The surface this nanobody covers on a bacterial NIPSNAP family protein is built mostly from strands, with helices and loops contributing the rest. It offers exposed backbone, charged side chains of both signs, and a patch of methionine and tryptophan.

Target sequence: MENHLNTKNSKEVYQLRIYELFEKNETEFYERMREYVVRIMKKYEFNILGTWKSKFNGRIEFVYLLKWPDEKTMTAQWKKFMADQEWNQIKDQTTIKYGNMVGDIENRVLSVAYPGH

Starting nanobody: EVQLVESGGGLVQPGGSLRLSCAASGFSLNGNESIHWVRRAPGKGEELVARIELFTGETYYADSVKGRFTISADISKNTAYLQMNSLRVEDTAVYYCARPRKGPPGSGSREAYDHWGQGTLVTVSS

Predicted complex (target, then binder):
């Protein structure tokens, strides 16, 4: 049982993720997302509600929002995704070729502030 | 109040090992946090040494320390660690544990972190 501030009875959680990108490999990051990552995430039932780009204080950001039925599912599916052999091979290959493509990562687990409105 | 307290620094010989600790209070080290280790050598700027994103366990290491340093966290102790092996003279620095600034920072801010520890000195010398 989990209690979140201002949450009642809701099991659904949302997950906001913000990646710092480096300009030198921004194109390659999006190619990797488009060609591989989105498909692999779908295999593990990631529900991406939206993706955005941002520039803020000279920092290039990739932002996306996930919806999960509950925190246990979120945690379990992330573990499966992070263990995926194809994803790990792609990460290793792109890291060798381009270096680290992602800088800082912000992660926020969110719950509904107001019911069903 | 949010606090980060580093410990474990000291004097070691080249090739030696140290383990730094970063004890957090006023917030929980959980899946919503990242912890960075940053160092400042005498007369030099800040260098990001390592970071860990606690939700996924993904880590980053500066090229200068990759393969020698390991960042980790123990959520039950609310503490992050930096294991430093095969230490070199150029690793001599004050090491800081820091929490990245969350949300949009202020305009063009040089403050990449909203909380810092006091630092712990690591001296590598024969």
């Amino acid at each position: 049982m989990e209690n979140h501030l201002n949450t009642k009875n809701s099991k659904e959680v949302y997950q906001l993720r913000i990646y710092e990108l480096f300009e030198k490999n921004e194109t390659e990051f999006y190619e990797r997302m488009r060609e591989y990552v989105v498909r692999i995430m779908k295999k593990y039932e990631f529900n991406i509600l939206g993706t955005w780009k941002s520039k803020f204080n000279g920092r290039i950001e990739f932002v996306y929002l996930l919806k999960w039925p509950d925190e246990k599912t979120m945690t379990a599916q992330w573990k499966k995704f992070m263990a995926d052999q194809e994803w790990n091979q792609i990460k290793d290959q792109t890291t060798i070729k381009y270096g680290n493509m992602v800088g800082d990562i912000e992660n926020r687990v969110l719950s509904v502030a107001y019911p069903g409105h | 109040e949010v606090q980060l307290v580093e410990s474990g620094g000291g004097l070691v010989q080249p090739g030696g090992s140290l383990r730094l600790s970063c004890a957090a209070s006023g917030f929980s080290l959980n899946g919503n946090e990242s912890i960075h280790w940053v160092r400042r050598a005498p007369g030099k700027g800040e260098e990001l040494v390592a970071r860990i994103e606690l939700f996924t366990g993904e880590t980053y290491y500066a090229d200068s320390v990759k393969g020698r340093f390991t960042i980790s966290a123990d959520i039950s102790k609310n503490t992050a660690y930096l294991q430093m092996n095969s230490l070199r003279v150029e690793d001599t620095a004050v090491y800081y544990c820091a929490r990245p600034r969350k949300g949009p920072p202020g305009s063009g801010s040089r403050e990449a972190y909203d909380h810092w520890g006091q630092g712990t000195l690591v001296t590598v010398s024969s």

Every structure and outcome here is computed, and none is measured. Numbering runs sequentially along each chain, without an antibody scheme. All mutations are in the binder, and the starting nanobody is our first running best.

## K102L

Q: K102, in CDR3, has no steady contact with the target. Does K102L make the nanobody bind better?

A: No, predicted binding is far worse, and the mutant has no reliable pose. The contacts do not explain this, though the positive charge may matter near target E106.

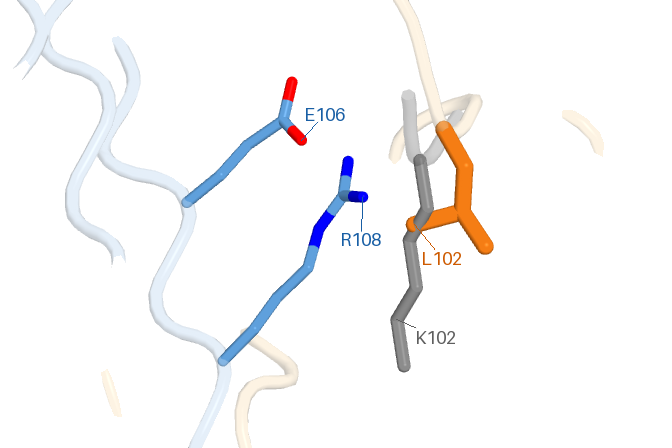
K102L is laid onto the earlier pose, with the old side chain gray, the new one orange, and target E106 and R108 blue. Each close-up shows one of several predicted models, with close polar atoms joined by dashes; the text goes by what most predictions agree on, which may be fewer bonds.

## K102F

Q: Suppose the same lysine, with no steady partner, turns aromatic through K102F. Is this a poorer binder?

A: Yes, it is predicted to be poorer, and its placement is uncertain. Both hydrophobic replacements lose, which suggests that lysine's charge or polarity is useful.

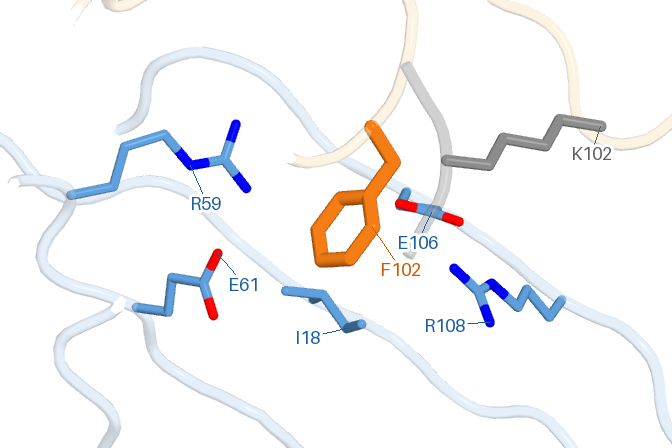
K102F is shown with target I18, R59, E61, E106 and R108.

## E58M

Q: E58, in CDR2, rests against target M82 and forms a salt bridge with target K91. Is binding gained or reduced with E58M?

A: Greatly reduced, in the prediction, with no dependable pose. Methionine could still lie against M82, but it cannot form the salt bridge, which is the likely loss.

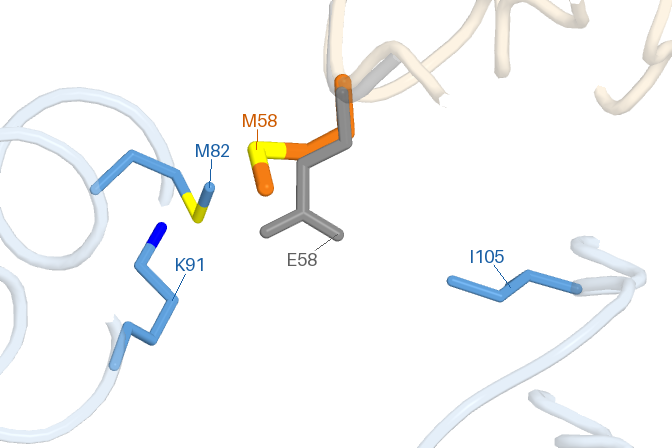
E58M is overlaid on the earlier pose beside target M82, K91 and I105.

## N32T

Q: N32, in CDR1, hydrogen-bonds to the backbone of target V109. How does N32T compare with the running best?

A: It is expected to underperform by a wide margin, and no convincing complex emerges. Threonine is shorter and branched, so it probably cannot reach that backbone.

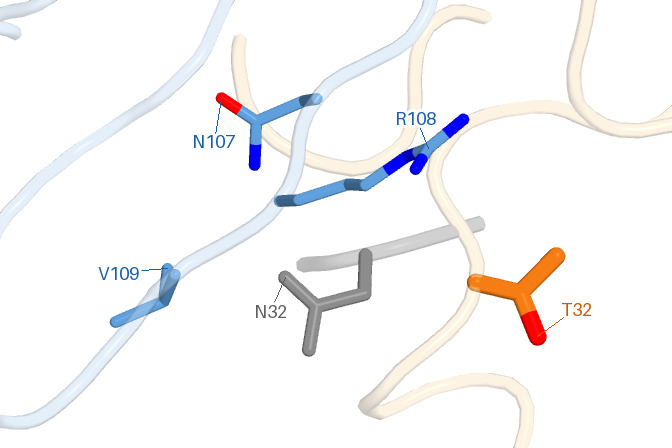
N32T is placed on the earlier pose with target N107, R108 and V109.

## G108Q

Q: G108, in CDR3, makes no lasting target contact. Will G108Q let the binder engage more strongly?

A: No, less strongly as modelled, and the binding geometry is unclear. No lost contact accounts for this; perhaps the loop needs glycine's flexibility or small size.

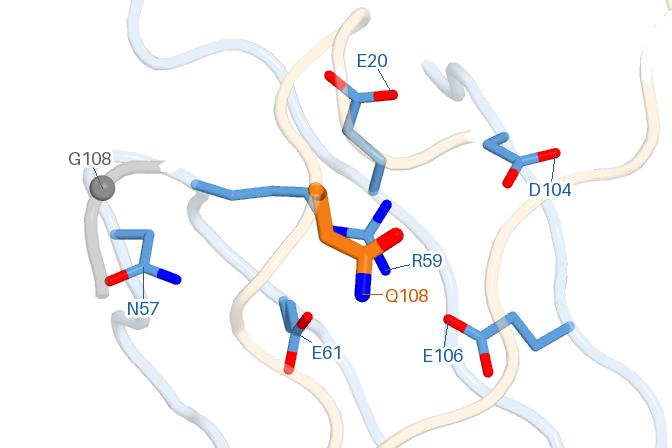
G108Q is overlaid on the earlier pose near target E20, N57, R59, E61, D104 and E106.

## R101E

Q: R101, in CDR3, only grazes target E106. A colleague thinks R101E binds more poorly. Do you agree?

A: The prediction agrees: it binds much more poorly and cannot be placed reliably. Reversing the charge probably brings repulsion from target D104 and E106.

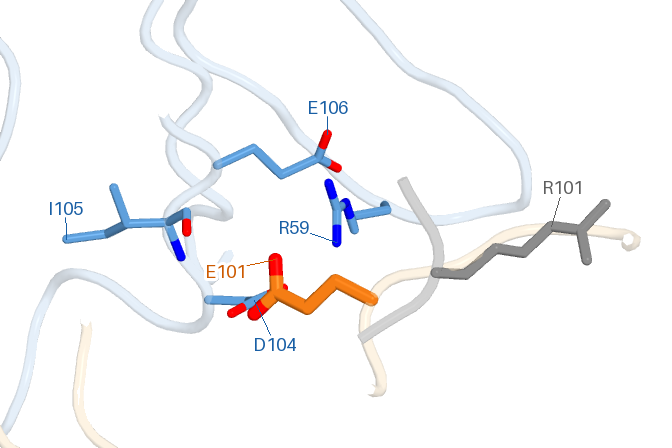
R101E is laid onto the earlier pose with target R59, D104, I105 and E106.

## F55W

Q: F55, in CDR2, nestles among target Q15, M74, W78 and N107. Does F55W improve binding?

A: No, computed binding falls sharply, leaving no trustworthy pose. Tryptophan's double ring may be too large for this space.

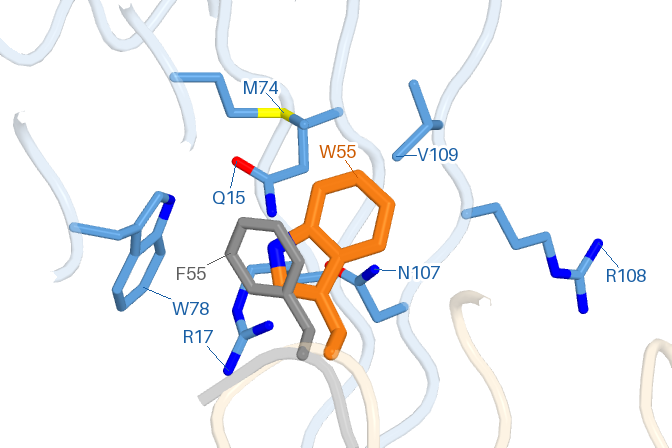
F55W is placed on the earlier pose among target residues including Q15, M74, W78 and N107.

## F55V

Q: Suppose F55V puts a smaller side chain against those same four residues. Does the binder become poorer?

A: Yes, far poorer in the model, again without a settled pose. Valine probably leaves a gap. With tryptophan also losing, the site seems to favor phenylalanine's size and shape.

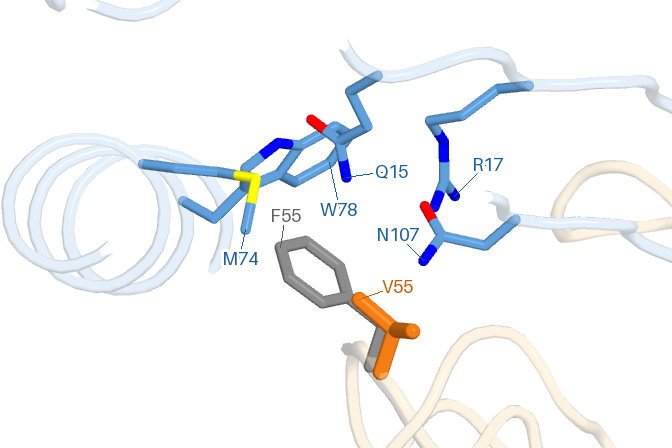
F55V is overlaid on the earlier pose with target Q15, R17, M74, W78 and N107.

## R51E

Q: R51, in CDR2, hydrogen-bonds to the backbone of target G103 and lies against target G103 and D104. Is binding gained or reduced with R51E?

A: Predicted binding is heavily reduced, and the complex is ill defined. Glutamate cannot donate a hydrogen bond as arginine does, and D104 probably repels it.

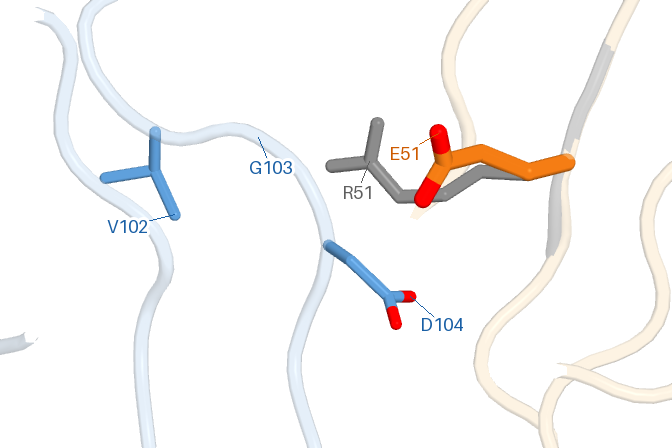
R51E is laid onto the earlier pose beside target V102, G103 and D104.

## T56D

Q: T56, in CDR2, sits against target W78 and M82. How does T56D fare against the running best?

A: It is predicted to fall far short, with no secure placement. Pressing a carboxylate onto this nonpolar patch likely costs it favorable contact with water.

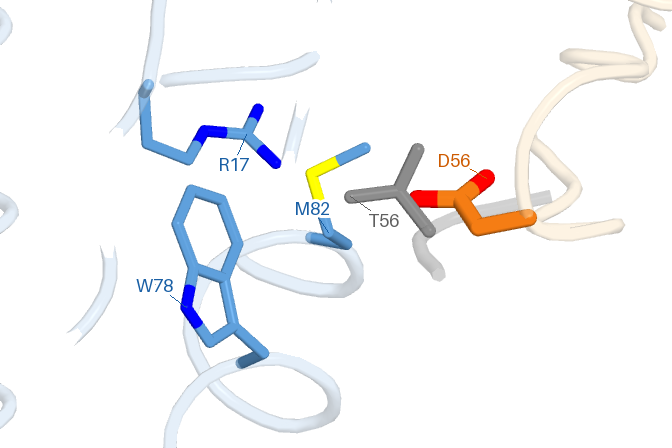
T56D is shown with target R17, W78 and M82.

## E53F

Q: E53, in CDR2, forms a salt bridge with target R17 and touches target I105. Will E53F engage the target more strongly?

A: No, less strongly by computation, and its pose is doubtful. A ring might suit I105, but that apparently does not repay the lost charge pair.

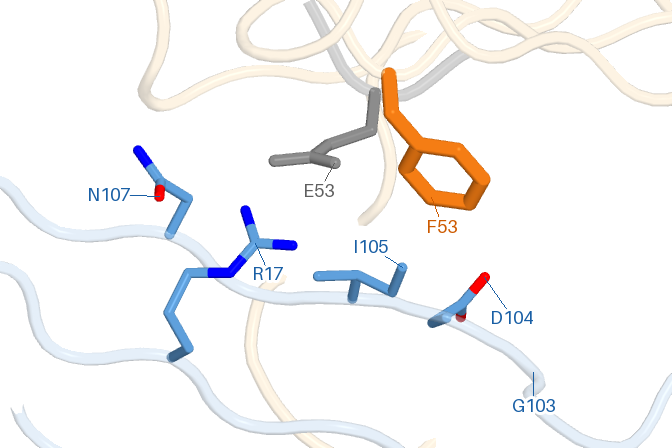
E53F appears with target R17, G103, D104, I105 and N107.

## R51Q

Q: Return to binder R51, with its bond to the backbone of target G103. Is it true that R51Q binds more poorly?

A: Yes, it is predicted to, and no clear pose results. The loss is smaller than with glutamate, perhaps because glutamine can still donate a hydrogen bond and adds no negative charge.

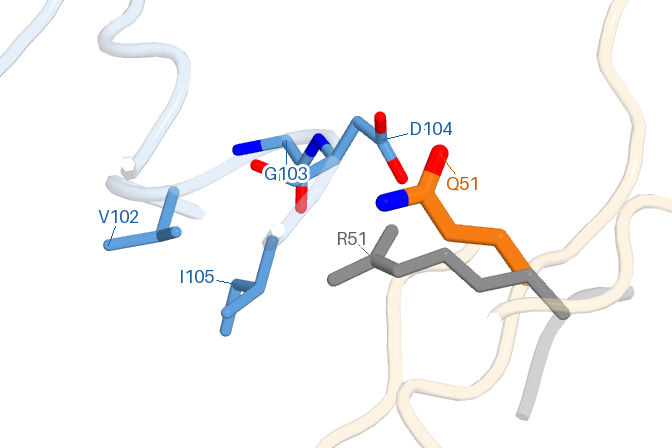
R51Q is shown beside target V102, G103, D104 and I105.

## S107L

Q: S107, in CDR3, has no consistent partner on the target. Does S107L make binding better?

A: No, modelled binding is far worse, and the mutant cannot be positioned with confidence. The contacts offer no explanation, though a bulky hydrophobic group may disturb the loop.

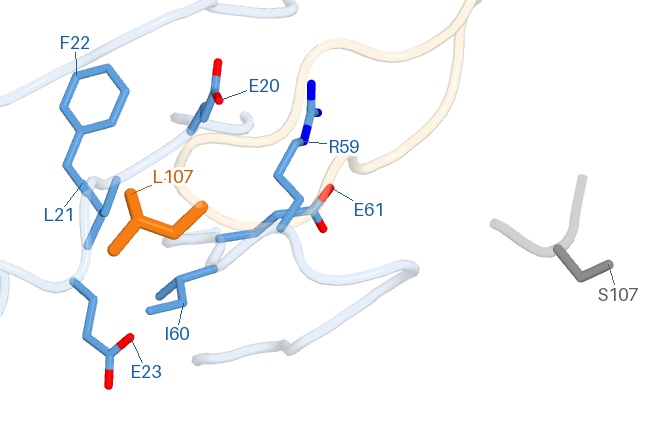
S107L is placed on the earlier pose near target residues including E20, F22, R59 and E61.

## G106K

Q: G106, in CDR3, just brushes target N57. Suppose G106K is present: is the binder poorer?

A: Yes, it is expected to be much poorer, and it lacks a credible pose. The loop may need a backbone shape that glycine adopts easily. The starting nanobody remains the running best.

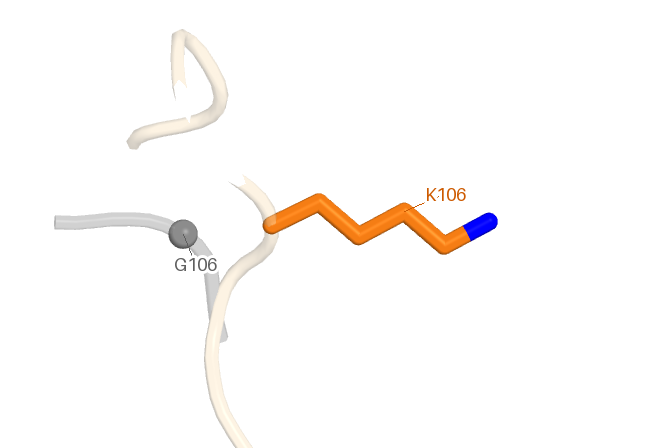
G106K is laid onto the earlier pose, with no target residue close enough to draw.

## P105R

Q: P105, in CDR3, leans on target F56. Is binding gained or reduced with P105R?

A: Gained, in the prediction, so this mutant becomes the running best. R105 forms a salt bridge with target E106, although it also approaches the like charge of target R59. Elsewhere, binder N32 gains a hydrogen bond to target N107, and binder R51 gains one to the backbone of target V102. Together these probably outweigh the repulsion and the lost F56 contact.

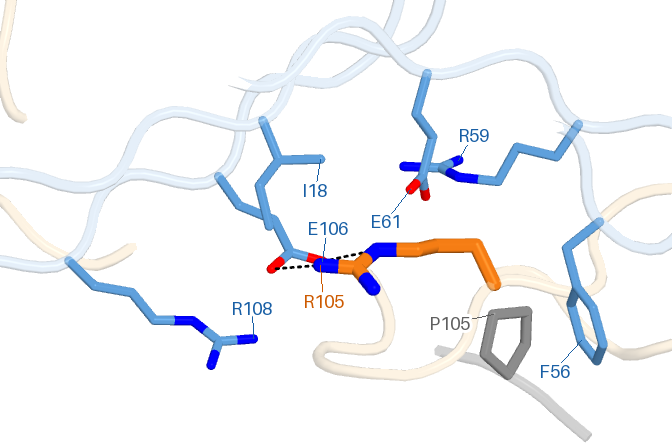
P105R is shown with the old binder laid onto the new pose, near target I18, F56, R59, E61, E106 and R108.

## E33R

Q: E33, in CDR1, holds no steady contact with the target. How does adding E33R compare with P105R alone?

A: It is predicted to do better, and P105R+E33R becomes the running best. R33 has no steady partner either, so direct contacts do not explain the gain. Longer-range electrostatics or a change in loop shape might.

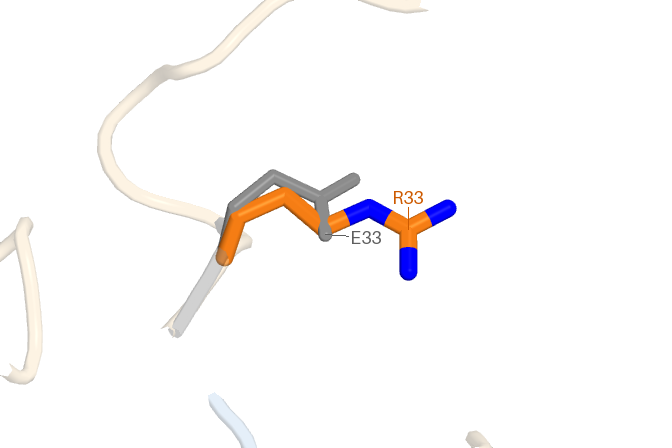
E33R is shown with no target residue near enough to draw.

## R51Q added to P105R+E33R

Q: Binder R51 now hydrogen-bonds to the backbone of target V102 and G103 and rests on the latter. Will R51Q let this binder engage more strongly?

A: No, less strongly as modelled, so arginine stays. Q51 keeps only the bond to target G103, and binder N32 loses its bond to target V109. Arginine's reach and multiple hydrogen-bond donors probably explain why it beats glutamine in both backgrounds.

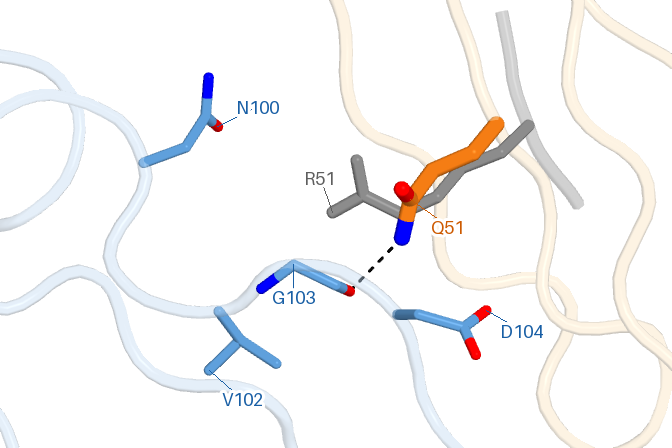
R51Q appears with target N100, V102, G103 and D104.

## What the target wants

The best design overall is P105R+E33R. It is predicted to bind far better than the start, with moderate confidence in its modelled interface.

Final sequence: EVQLVESGGGLVQPGGSLRLSCAASGFSLNGNRSIHWVRRAPGKGEELVARIELFTGETYYADSVKGRFTISADISKNTAYLQMNSLRVEDTAVYYCARPRKGPRGSGSREAYDHWGQGTLVTVSS

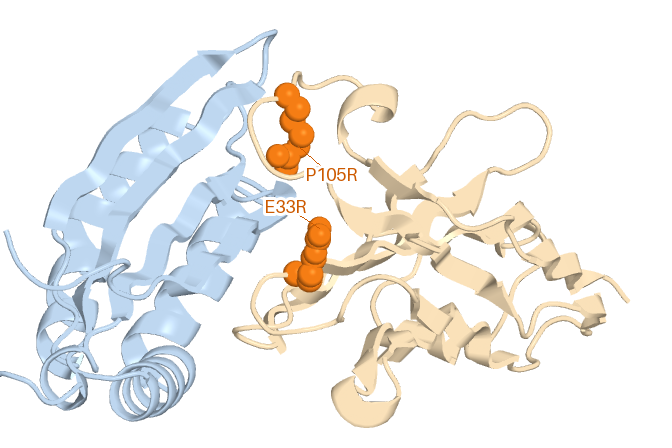
The final complex shows the target in pale blue and the binder in pale orange, with the side chains changed by P105R+E33R as orange spheres.

The predictions favor a closely fitted CDR2. Phenylalanine at 55 and threonine at 56 cover the patch around target W78, glutamates at 53 and 58 pair with target R17 and K91, and arginine at 51 holds the target backbone. In CDR1, asparagine at 32 bonds to target N107 and V109. Binder G31, S34, H36, Y60 and P100 also make contacts, but no mutant tests them.

In CDR3, the predictions favor positive side chains at 101, 102 and 105, near the target's acidic D104 and E106. In the final model, binder K102 lies against E106, and the backbone of binder G103 bonds to it. R105 now pairs with D104 while touching target R59, so its exact partner should not be taken as fixed. Arginine is also preferred to glutamate at 33, without a steady contact.

The predictions argue against acids at binder positions 51, 56 and 101, hydrophobic replacements at 53, 58 and 102, resizing F55 or shortening N32. They also disfavor added bulk at 106 to 108, even when it brings positive charge, as in G106K.